# Minibinder variants against a transcobalamin-like domain

The target was a transcobalamin-like C-terminal domain-containing protein from Aspidochirotida.

Target sequence: MATEDAVVLFTLEVVDLVHGGAPVTYNDVAVKGENLYHAMCQLEAKPGSNFTFQSLLTSYGHYITVINGLSKDDANDNYWTIRIGNLDHWAPVGVDEFYPKQGDKYIFAFTHIKGEHANTVKM

Starting binder sequence: MSEEEILKKADERLKKLREKYKGRKPKELTQEEVDKLIERIFEALEKGPEAGLDVLEEIYIETGLHNPNFWRHVIAPRNQ

Here is the predicted structure of the unmutated complex.
């Protein structure tokens, strides 16, 4: 009898904190022994999910730049962030080192990161 | 320093740190501890992207934690 990784089921939520609107929730996202990046690839490939994303591969992992057609915005410092359970808790690792746990909820939150938007010098 | 030069510098410095600490497991921190690290980064970013990069490197050296969807916000390329 082989011992293999168990299937984990988690909830993925996508929310736009910059422009508003209702969160989009993906229940029972399944992954077997893989990181969050692979779970996102599987969800995108699942017929009828309507989940899409884009990333840039860097020397330290995938940087998520677009989710469901909403792209990061460097001019206004709006970026996708990863939260655990609720919006107050930031993920300490990226999608390649993030291994979902059974029953957890993870949030991609489109967030204005730095300071005063109206007064922020373009960086 | 140009944006391209800042990004190249950041990638080279972080690549060296990852190689130096290859095989180290990130510290398991409480959420409160993580939240304090995030505050340090936001405070540094008010001073500019180089200050933010310096703090991110300090955090990596101290804990082994890195998150491209947070680290890249300091040095992310302009929207293409």
């Amino acid at each position: 009898m082989a011992t293999e990784d168990a299937v984990v089921l988690f909830t993925l939520e996508v929310v736009d904190l910059v422009h508003g609107g209702a969160p989009v929730t993906y229940n029972d996202v399944a992954v077997k022994g893989e990181n969050l990046y692979h779970a996102m690839c599987q969800l995108e490939a699942k017929p009828g999910s309507n989940f899409t994303f884009q990333s840039l591969l860097t020397s330290y992992g995938h940087y998520i730049t677009v989710i469901n057609g909403l792209s990061k915005d460097d001019a206004n410092d709006n970026y996708w962030t990863i939260r655990i359970g609720n919006l107050d808790h930031w993920a300490p690792v990226g999608v390649d080192e993030f291994y979902p746990k059974q029953g957890d909820k993870y949030i991609f939150a489109f967030t204005h990161i730095k300071g005063e938007h109206a007064n922020t010098v373009k960086m | 320093m140009s944006e391209e030069e800042i990004l190249k510098k950041a990638d080279e410095r972080l690549k060296k740190l990852r190689e130096k600490y290859k095989g180290r497991k990130p510290k398991e921190l409480t959420q409160e501890e993580v939240d304090k690290l995030i505050e340090r980064i936001f405070e540094a970013l008010e001073k500019g992207p180089e200050a933010g990069l310096d703090v991110l490197e300090e955090i990596y050296i101290e804990t082994g934690l890195h998150n491209p969807n947070f680290w890249r916000h300091v040095i992310a390329p302009r929207n293409q």

All structures and effects on binding were computed rather than measured, and they may be mistaken.

Variant 1. L14Y+V34W replaced the binder's Leu14 (helix 1), which lay against target Tyr60, and Val34 (helix 2), which lay against target Pro92. The pair was a predicted downgrade to binding from the starting design, which stayed the incumbent. No reliable pose emerged. Either aromatic ring may have been too bulky for its site.

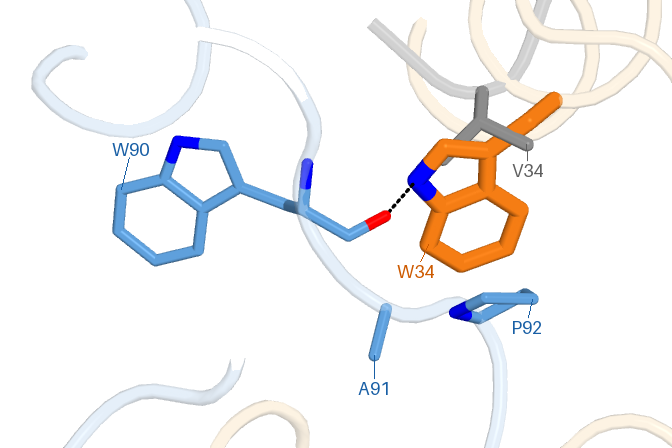
V34W near target Trp90, Ala91 and Pro92, with the old side chain gray, the new one orange and target residues blue. Throughout, dashed lines are the polar contacts of just the one model drawn; the text follows the consensus of the predictions, so the two can differ.

Variant 2. Q31E+N67E changed Gln31 in helix 2, which touched target His89 and hydrogen-bonded to the Trp90 backbone, and loop residue Asn67, which touched target Val93 and Gly94 and hydrogen-bonded to the Ala91 and Val93 backbone. The predicted verdict for binding was impairment. The complex was too uncertain to assign contacts. Two negative charges may have been costly to bury, though neither was tested alone.

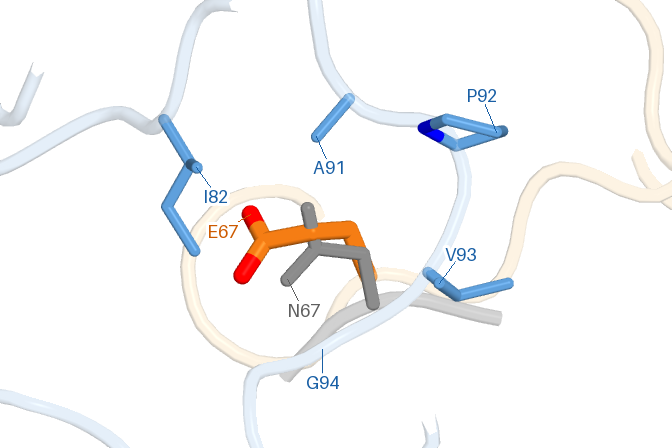
N67E beside target Ala91, Pro92, Val93 and Gly94.

Variant 3. N67M altered only the asparagine that bonded to the target's Ala91 and Val93 backbone. This replacement in the binder weakened predicted binding, again without a dependable pose. A long, flexible side chain perhaps fitted poorly so close to the target loop.

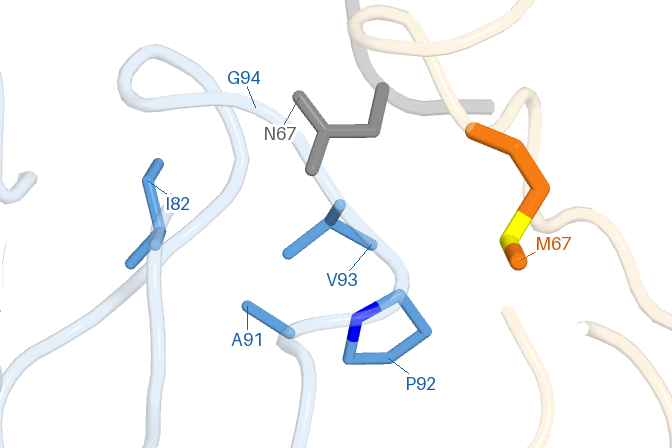
N67M with target Ile82 and the loop from Ala91 to Gly94.

Variant 4. H66M+N69Q replaced loop residue His66, which touched target Tyr60 and hydrogen-bonded to Glu97, and Asn69 in helix 4, which contacted target Tyr63, Ile64 and Ile82 and bonded to the Ile64 and Trp80 backbone. The pair strengthened predicted binding and became the incumbent. Met66 gave up Glu97 but kept Tyr60 and a backbone bond to Gly94, while Gln69 kept the asparagine's partners. Binder Asp35 gained a bond to the Trp90 backbone, Asp11 lost one to Tyr60, and Asn67 lost its Val93 bond and Gly94 contact. Methionine may have suited the tyrosine ring, or the longer amide may have reached its partners more comfortably.

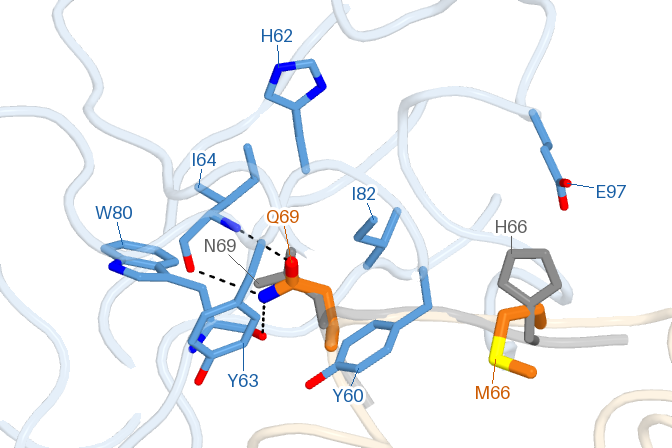
H66M+N69Q among target Tyr60, Tyr63, Ile64, Trp80, Ile82 and Glu97.

Variant 5. Q31M+I38L changed helix 2 at Gln31, beside target His89 and Trp90, and at Ile38, which rested on Trp90. Against the incumbent, computed binding was far worse, and no trustworthy pose was found. Losing the polar amide or reshaping the side chain against the tryptophan could have been responsible.

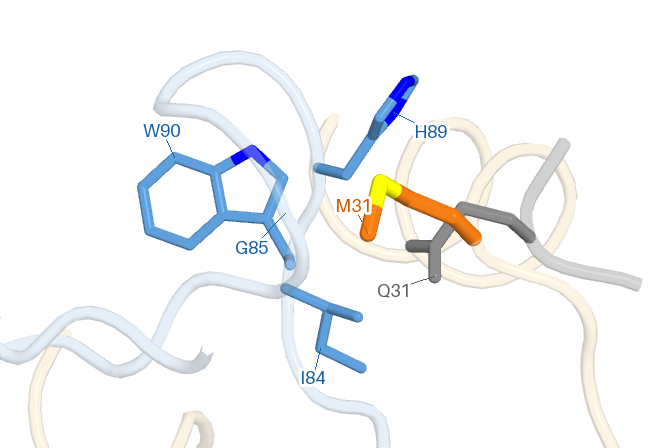
Q31M, laid onto the earlier design's pose, near target Ile84, His89 and Trp90.

Variant 6. H73P+R78A replaced His73 in helix 4, which touched target Tyr79 and Ile113, and loop residue Arg78, which formed a salt bridge with target Asp77. With both in place, the binder was predicted to underperform the incumbent. The pose moved, Pro73 kept only Tyr79, and Ala78 made no lasting contact. Proline may have distorted the helix, although the missing salt bridge was another candidate.

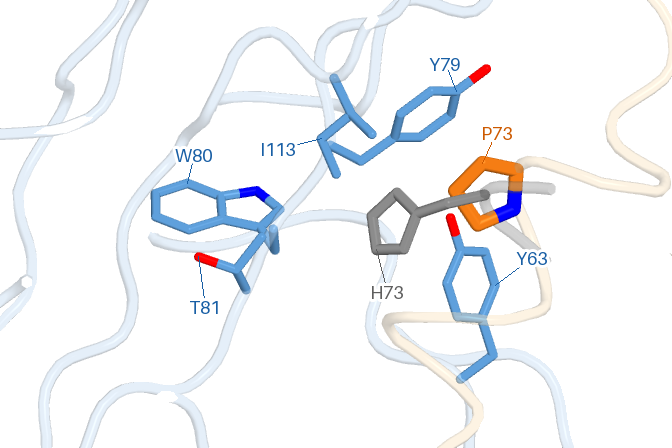
H73P near target Tyr63, Tyr79 and Ile113.

Variant 7. E39D shortened Glu39 in helix 2, which had no persistent target contact. It amounted to a predicted downgrade. Asp39 made no lasting contact either, and binder Asp35 lost its bond to the Trp90 backbone. The contacts explained little, though aspartate's lower helix propensity may have mattered.

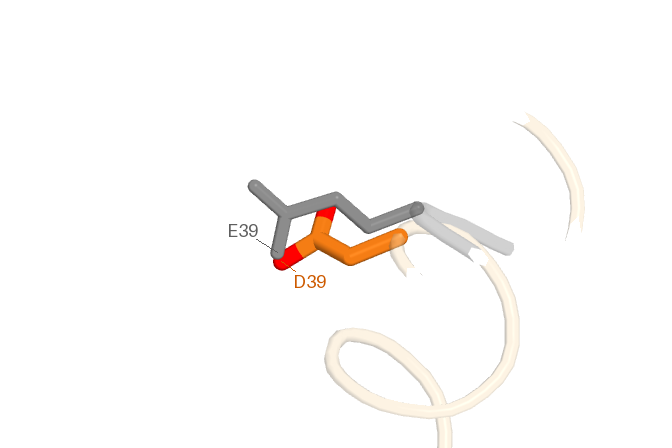
E39D, with no target residue close enough to be drawn.

Variant 8. Q31K placed a positive charge where the binder's glutamine met target His89 and the Trp90 backbone. Once it was introduced, the computed verdict was impairment. Lys31 touched Asp88 and His89 but made no bond to Trp90, and binder Asp35 lost its bonds to His89 and Trp90. Lysine probably disturbed the polar pairing between helix 2 and this loop.

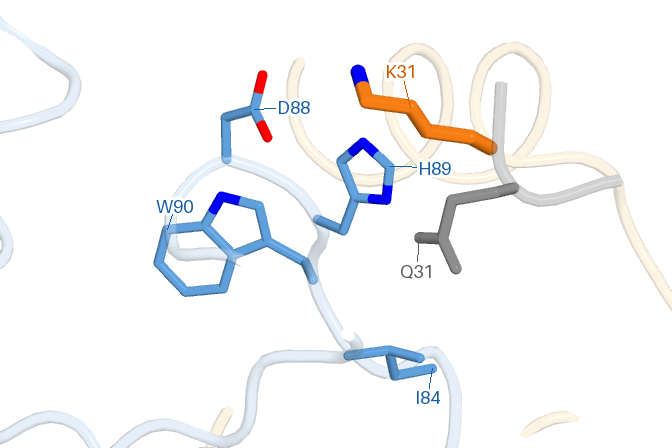
Q31K beside target Asp88, His89 and Trp90.

Variant 9. L14P+F42Y changed Leu14, against target Tyr60, and Phe42 in helix 2, against target Trp90 and Ile113. These replacements in the binder greatly weakened predicted binding. In a shifted pose, Pro14 still touched Tyr60, but Tyr42 kept only Ile113, and binder Asp35 lost its His89 and Trp90 bonds. Proline could have kinked helix 1, or the added hydroxyl could have been unwelcome in a nonpolar site.

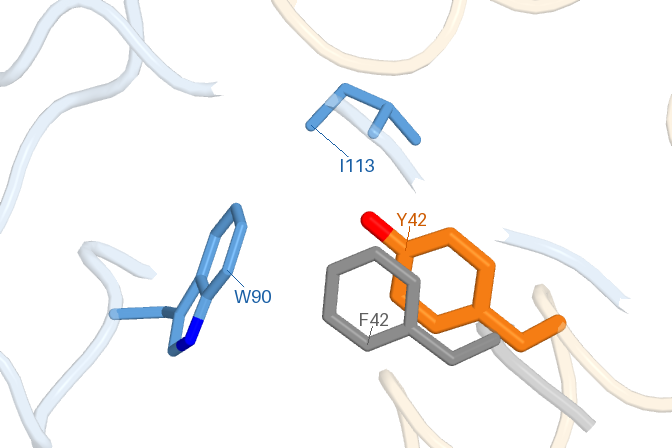
F42Y with target Trp90 and Ile113.

Variant 10. E46A+H73Y replaced Glu46 in helix 2, which grazed target Lys114, Ala118 and Asn119, and His73, against target Tyr79 and Ile113. The pair reduced predicted binding. Ala46 only brushed Asn119, and Tyr73 kept the histidine's partners. Binder Phe42 lost Ile113, while Gln31 and Asp35 lost their Trp90 bonds. The larger ring may have displaced its neighbors, but its effect could not be separated from that of E46A.

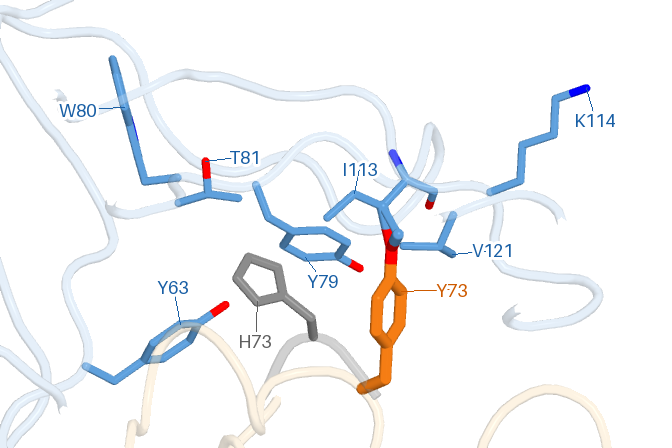
H73Y near target Tyr63, Tyr79, Thr81 and Ile113.

Variant 11. L45R changed Leu45 in helix 2, which lightly touched target Ile113 and Gly115. Relative to the incumbent, the prediction was worse. Arg45 only skimmed Lys114, and binder Asp35 lost its His89 bond. A positive charge beside a target lysine was plausibly unfavorable.

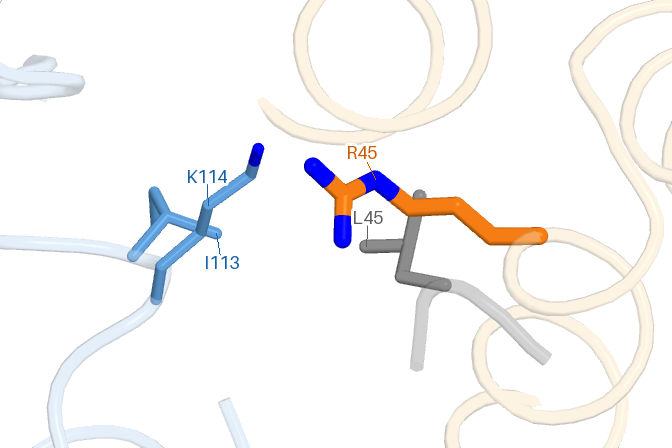
L45R beside target Ile113 and Lys114.

Variant 12. L65M+R72M replaced loop residue Leu65, on target Pro92, and Arg72 in helix 4, which hydrogen-bonded to target Tyr60 and touched Tyr63. With these in place, the modelled binder fell short of the incumbent. Met65 kept Pro92, and Met72 lay against Thr58, Tyr60 and Tyr63 without the hydrogen bond. The binder shifted, bringing Pro26 and Leu29 to the target's Trp90 loop while Gln31 and Val34 left it. The new contacts apparently did not repay those lost.

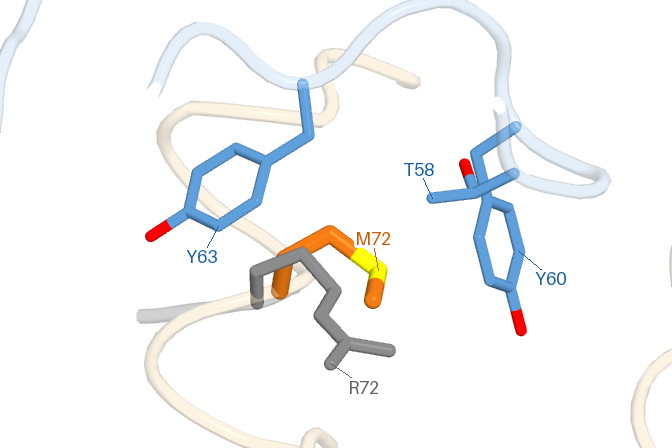
R72M with target Thr58, Tyr60 and Tyr63.

Variant 13. P68A replaced the binder loop proline that touched target Tyr60, Gly61 and Tyr63. This was another predicted downgrade. Ala68 kept Tyr60 and Gly61 but no longer reached Tyr63. The ring had probably supplied both packing surface and rigidity just ahead of helix 4.

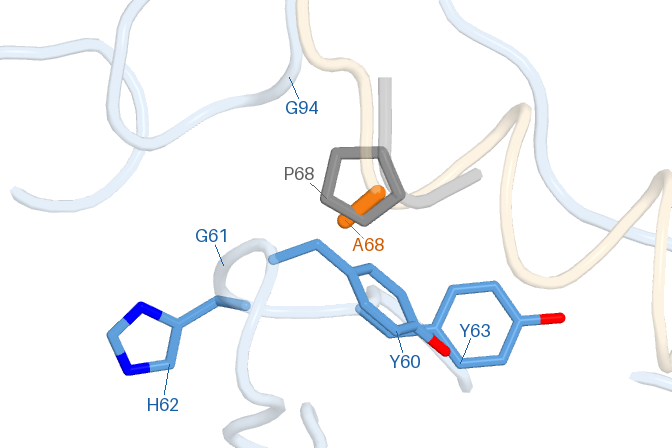
P68A near target Tyr60, Gly61 and Tyr63.

Variant 14. N67S shortened Asn67, which in the incumbent bonded to the target's Ala91 backbone and touched Val93. The expected verdict for binding was impairment. Ser67 kept Val93 but lost the bond, and binder Asp35 lost its bond to Trp90. Serine seemingly gave up an anchor without stiffening the loop in return.

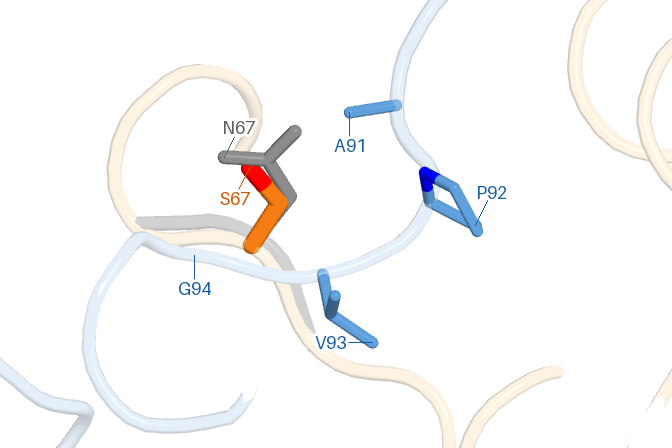
N67S beside target Ala91, Pro92 and Val93.

Variant 15. L14S put a small polar residue where Leu14 met target Tyr60. This replacement left predicted binding about as it was, and the incumbent was retained. Ser14 still touched Tyr60 and hydrogen-bonded to Ser59. Binder Arg18 gained a bond to the Tyr60 backbone and a salt bridge with Glu97, while Gln31 and Asp35 lost their Trp90 bonds and Phe42 lost Ile113. Gains and losses may have cancelled.

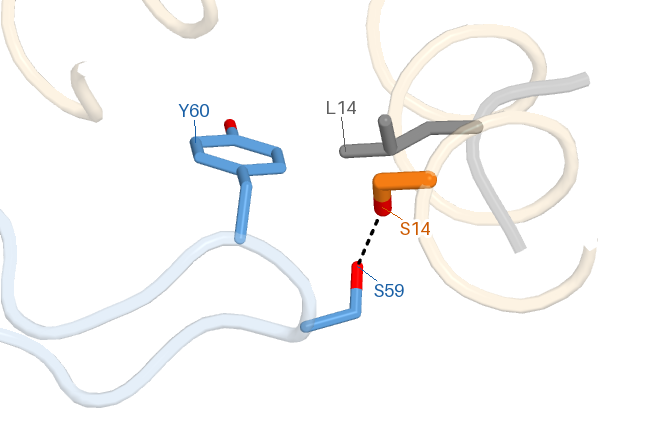
L14S with target Ser59 and Tyr60.

Variant 16. Q31P removed the binder amide that met target His89 and the Trp90 backbone. It weakened predicted binding. Pro31 retained only the His89 contact, and Asp35 lost its bonds to His89 and Trp90. As with lysine, the polar contacts of helix 2 seemed to suffer without glutamine.

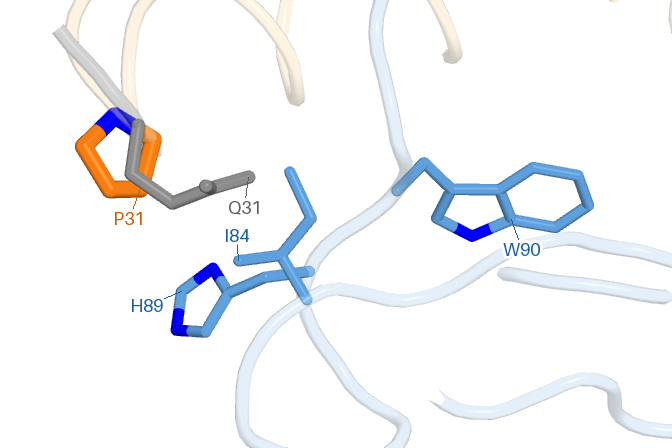
Q31P near target Ile84, His89 and Trp90.

Variant 17. N67P replaced the loop asparagine that bonded to the target's Ala91 backbone and touched Val93. Against the incumbent, computed binding was far better, and the variant took its place. Pro67 itself only grazed Pro92, but the pose shifted, bringing binder Leu65 and Pro68 onto Val93 and restoring the bond from Asp11 to Tyr60. Gln31 and Asp35 lost their Trp90 bonds, and Met66 lost its Gly94 bond, so these were evidently dispensable. Proline probably fixed the loop in a favorable shape, which glutamate, methionine and serine could not do.

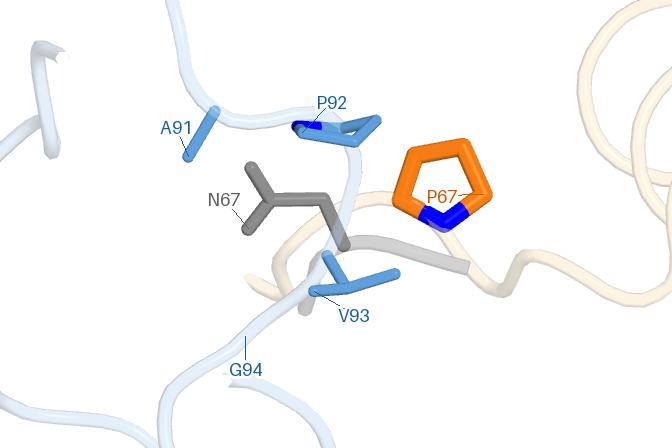
N67P beside target Ala91, Pro92, Val93 and Gly94.

Variant 18. H73Q replaced His73, which now lay against target Tyr63 and Tyr79. With it in place, the binder was predicted to underperform the incumbent by a wide margin. The pose changed, and Gln73 touched Ile113 instead of the tyrosines. Binder Pro68 moved from Val93 to Tyr60, Asp11 switched from Tyr60 to Ser59, and Asp35 lost its His89 bond. A compact ring against the tyrosines had likely helped seat helix 4.

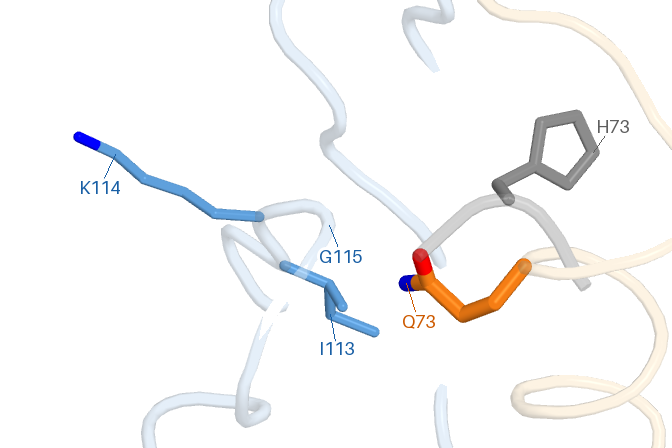
H73Q, with the old binder laid onto the new pose, near target Ile113, Lys114 and Gly115.

The best design was variant 17, carrying H66M+N67P+N69Q. Its predicted binding was far better than the start's, and its interface was modelled with confidence.

Final binder sequence: MSEEEILKKADERLKKLREKYKGRKPKELTQEEVDKLIERIFEALEKGPEAGLDVLEEIYIETGLMPPQFWRHVIAPRNQ

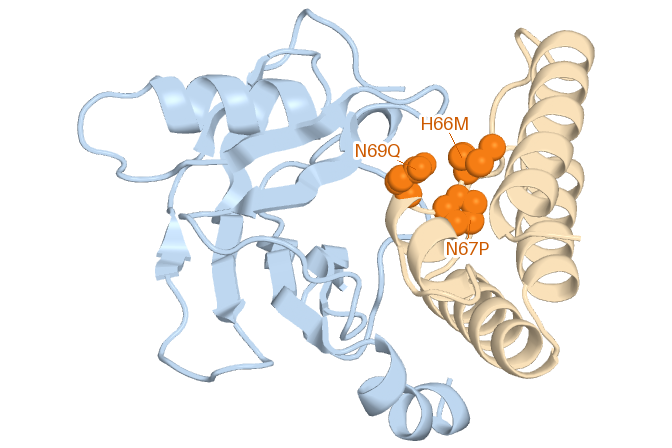
The whole final complex, with the target pale blue, the binder pale orange and side chains that differ from the start as orange spheres.

The predictions favored nonpolar cover for the target's Trp90, Pro92, Val93 and Ile113. Binder Ile38, Phe42, Phe70 and Trp71 met Trp90, Val34 and Leu65 met Pro92, Leu65 and Pro68 met Val93, and Phe42, Phe70 and Val74 met Ile113. Target Tyr60 took both packing, from Leu14, Met66 and Gln69, and hydrogen bonds, from Asp11 and Arg72. Position 14 also tolerated serine.

The clearest predicted preferences were prolines at binder positions 67 and 68, histidine at 73 against target Tyr63 and Tyr79, and glutamine at 31 beside target His89, which also bonded to Asp35. Met66 and Gln69 were supported only as a pair. The models disfavored methionine or serine at 67, lysine or proline at 31, glutamine at 73, aspartate at 39 and arginine at 45. Larger aromatics at 14, 34, 42 and 73, and prolines at 14 and 73, also fared poorly, though only in combinations that left their individual effects uncertain.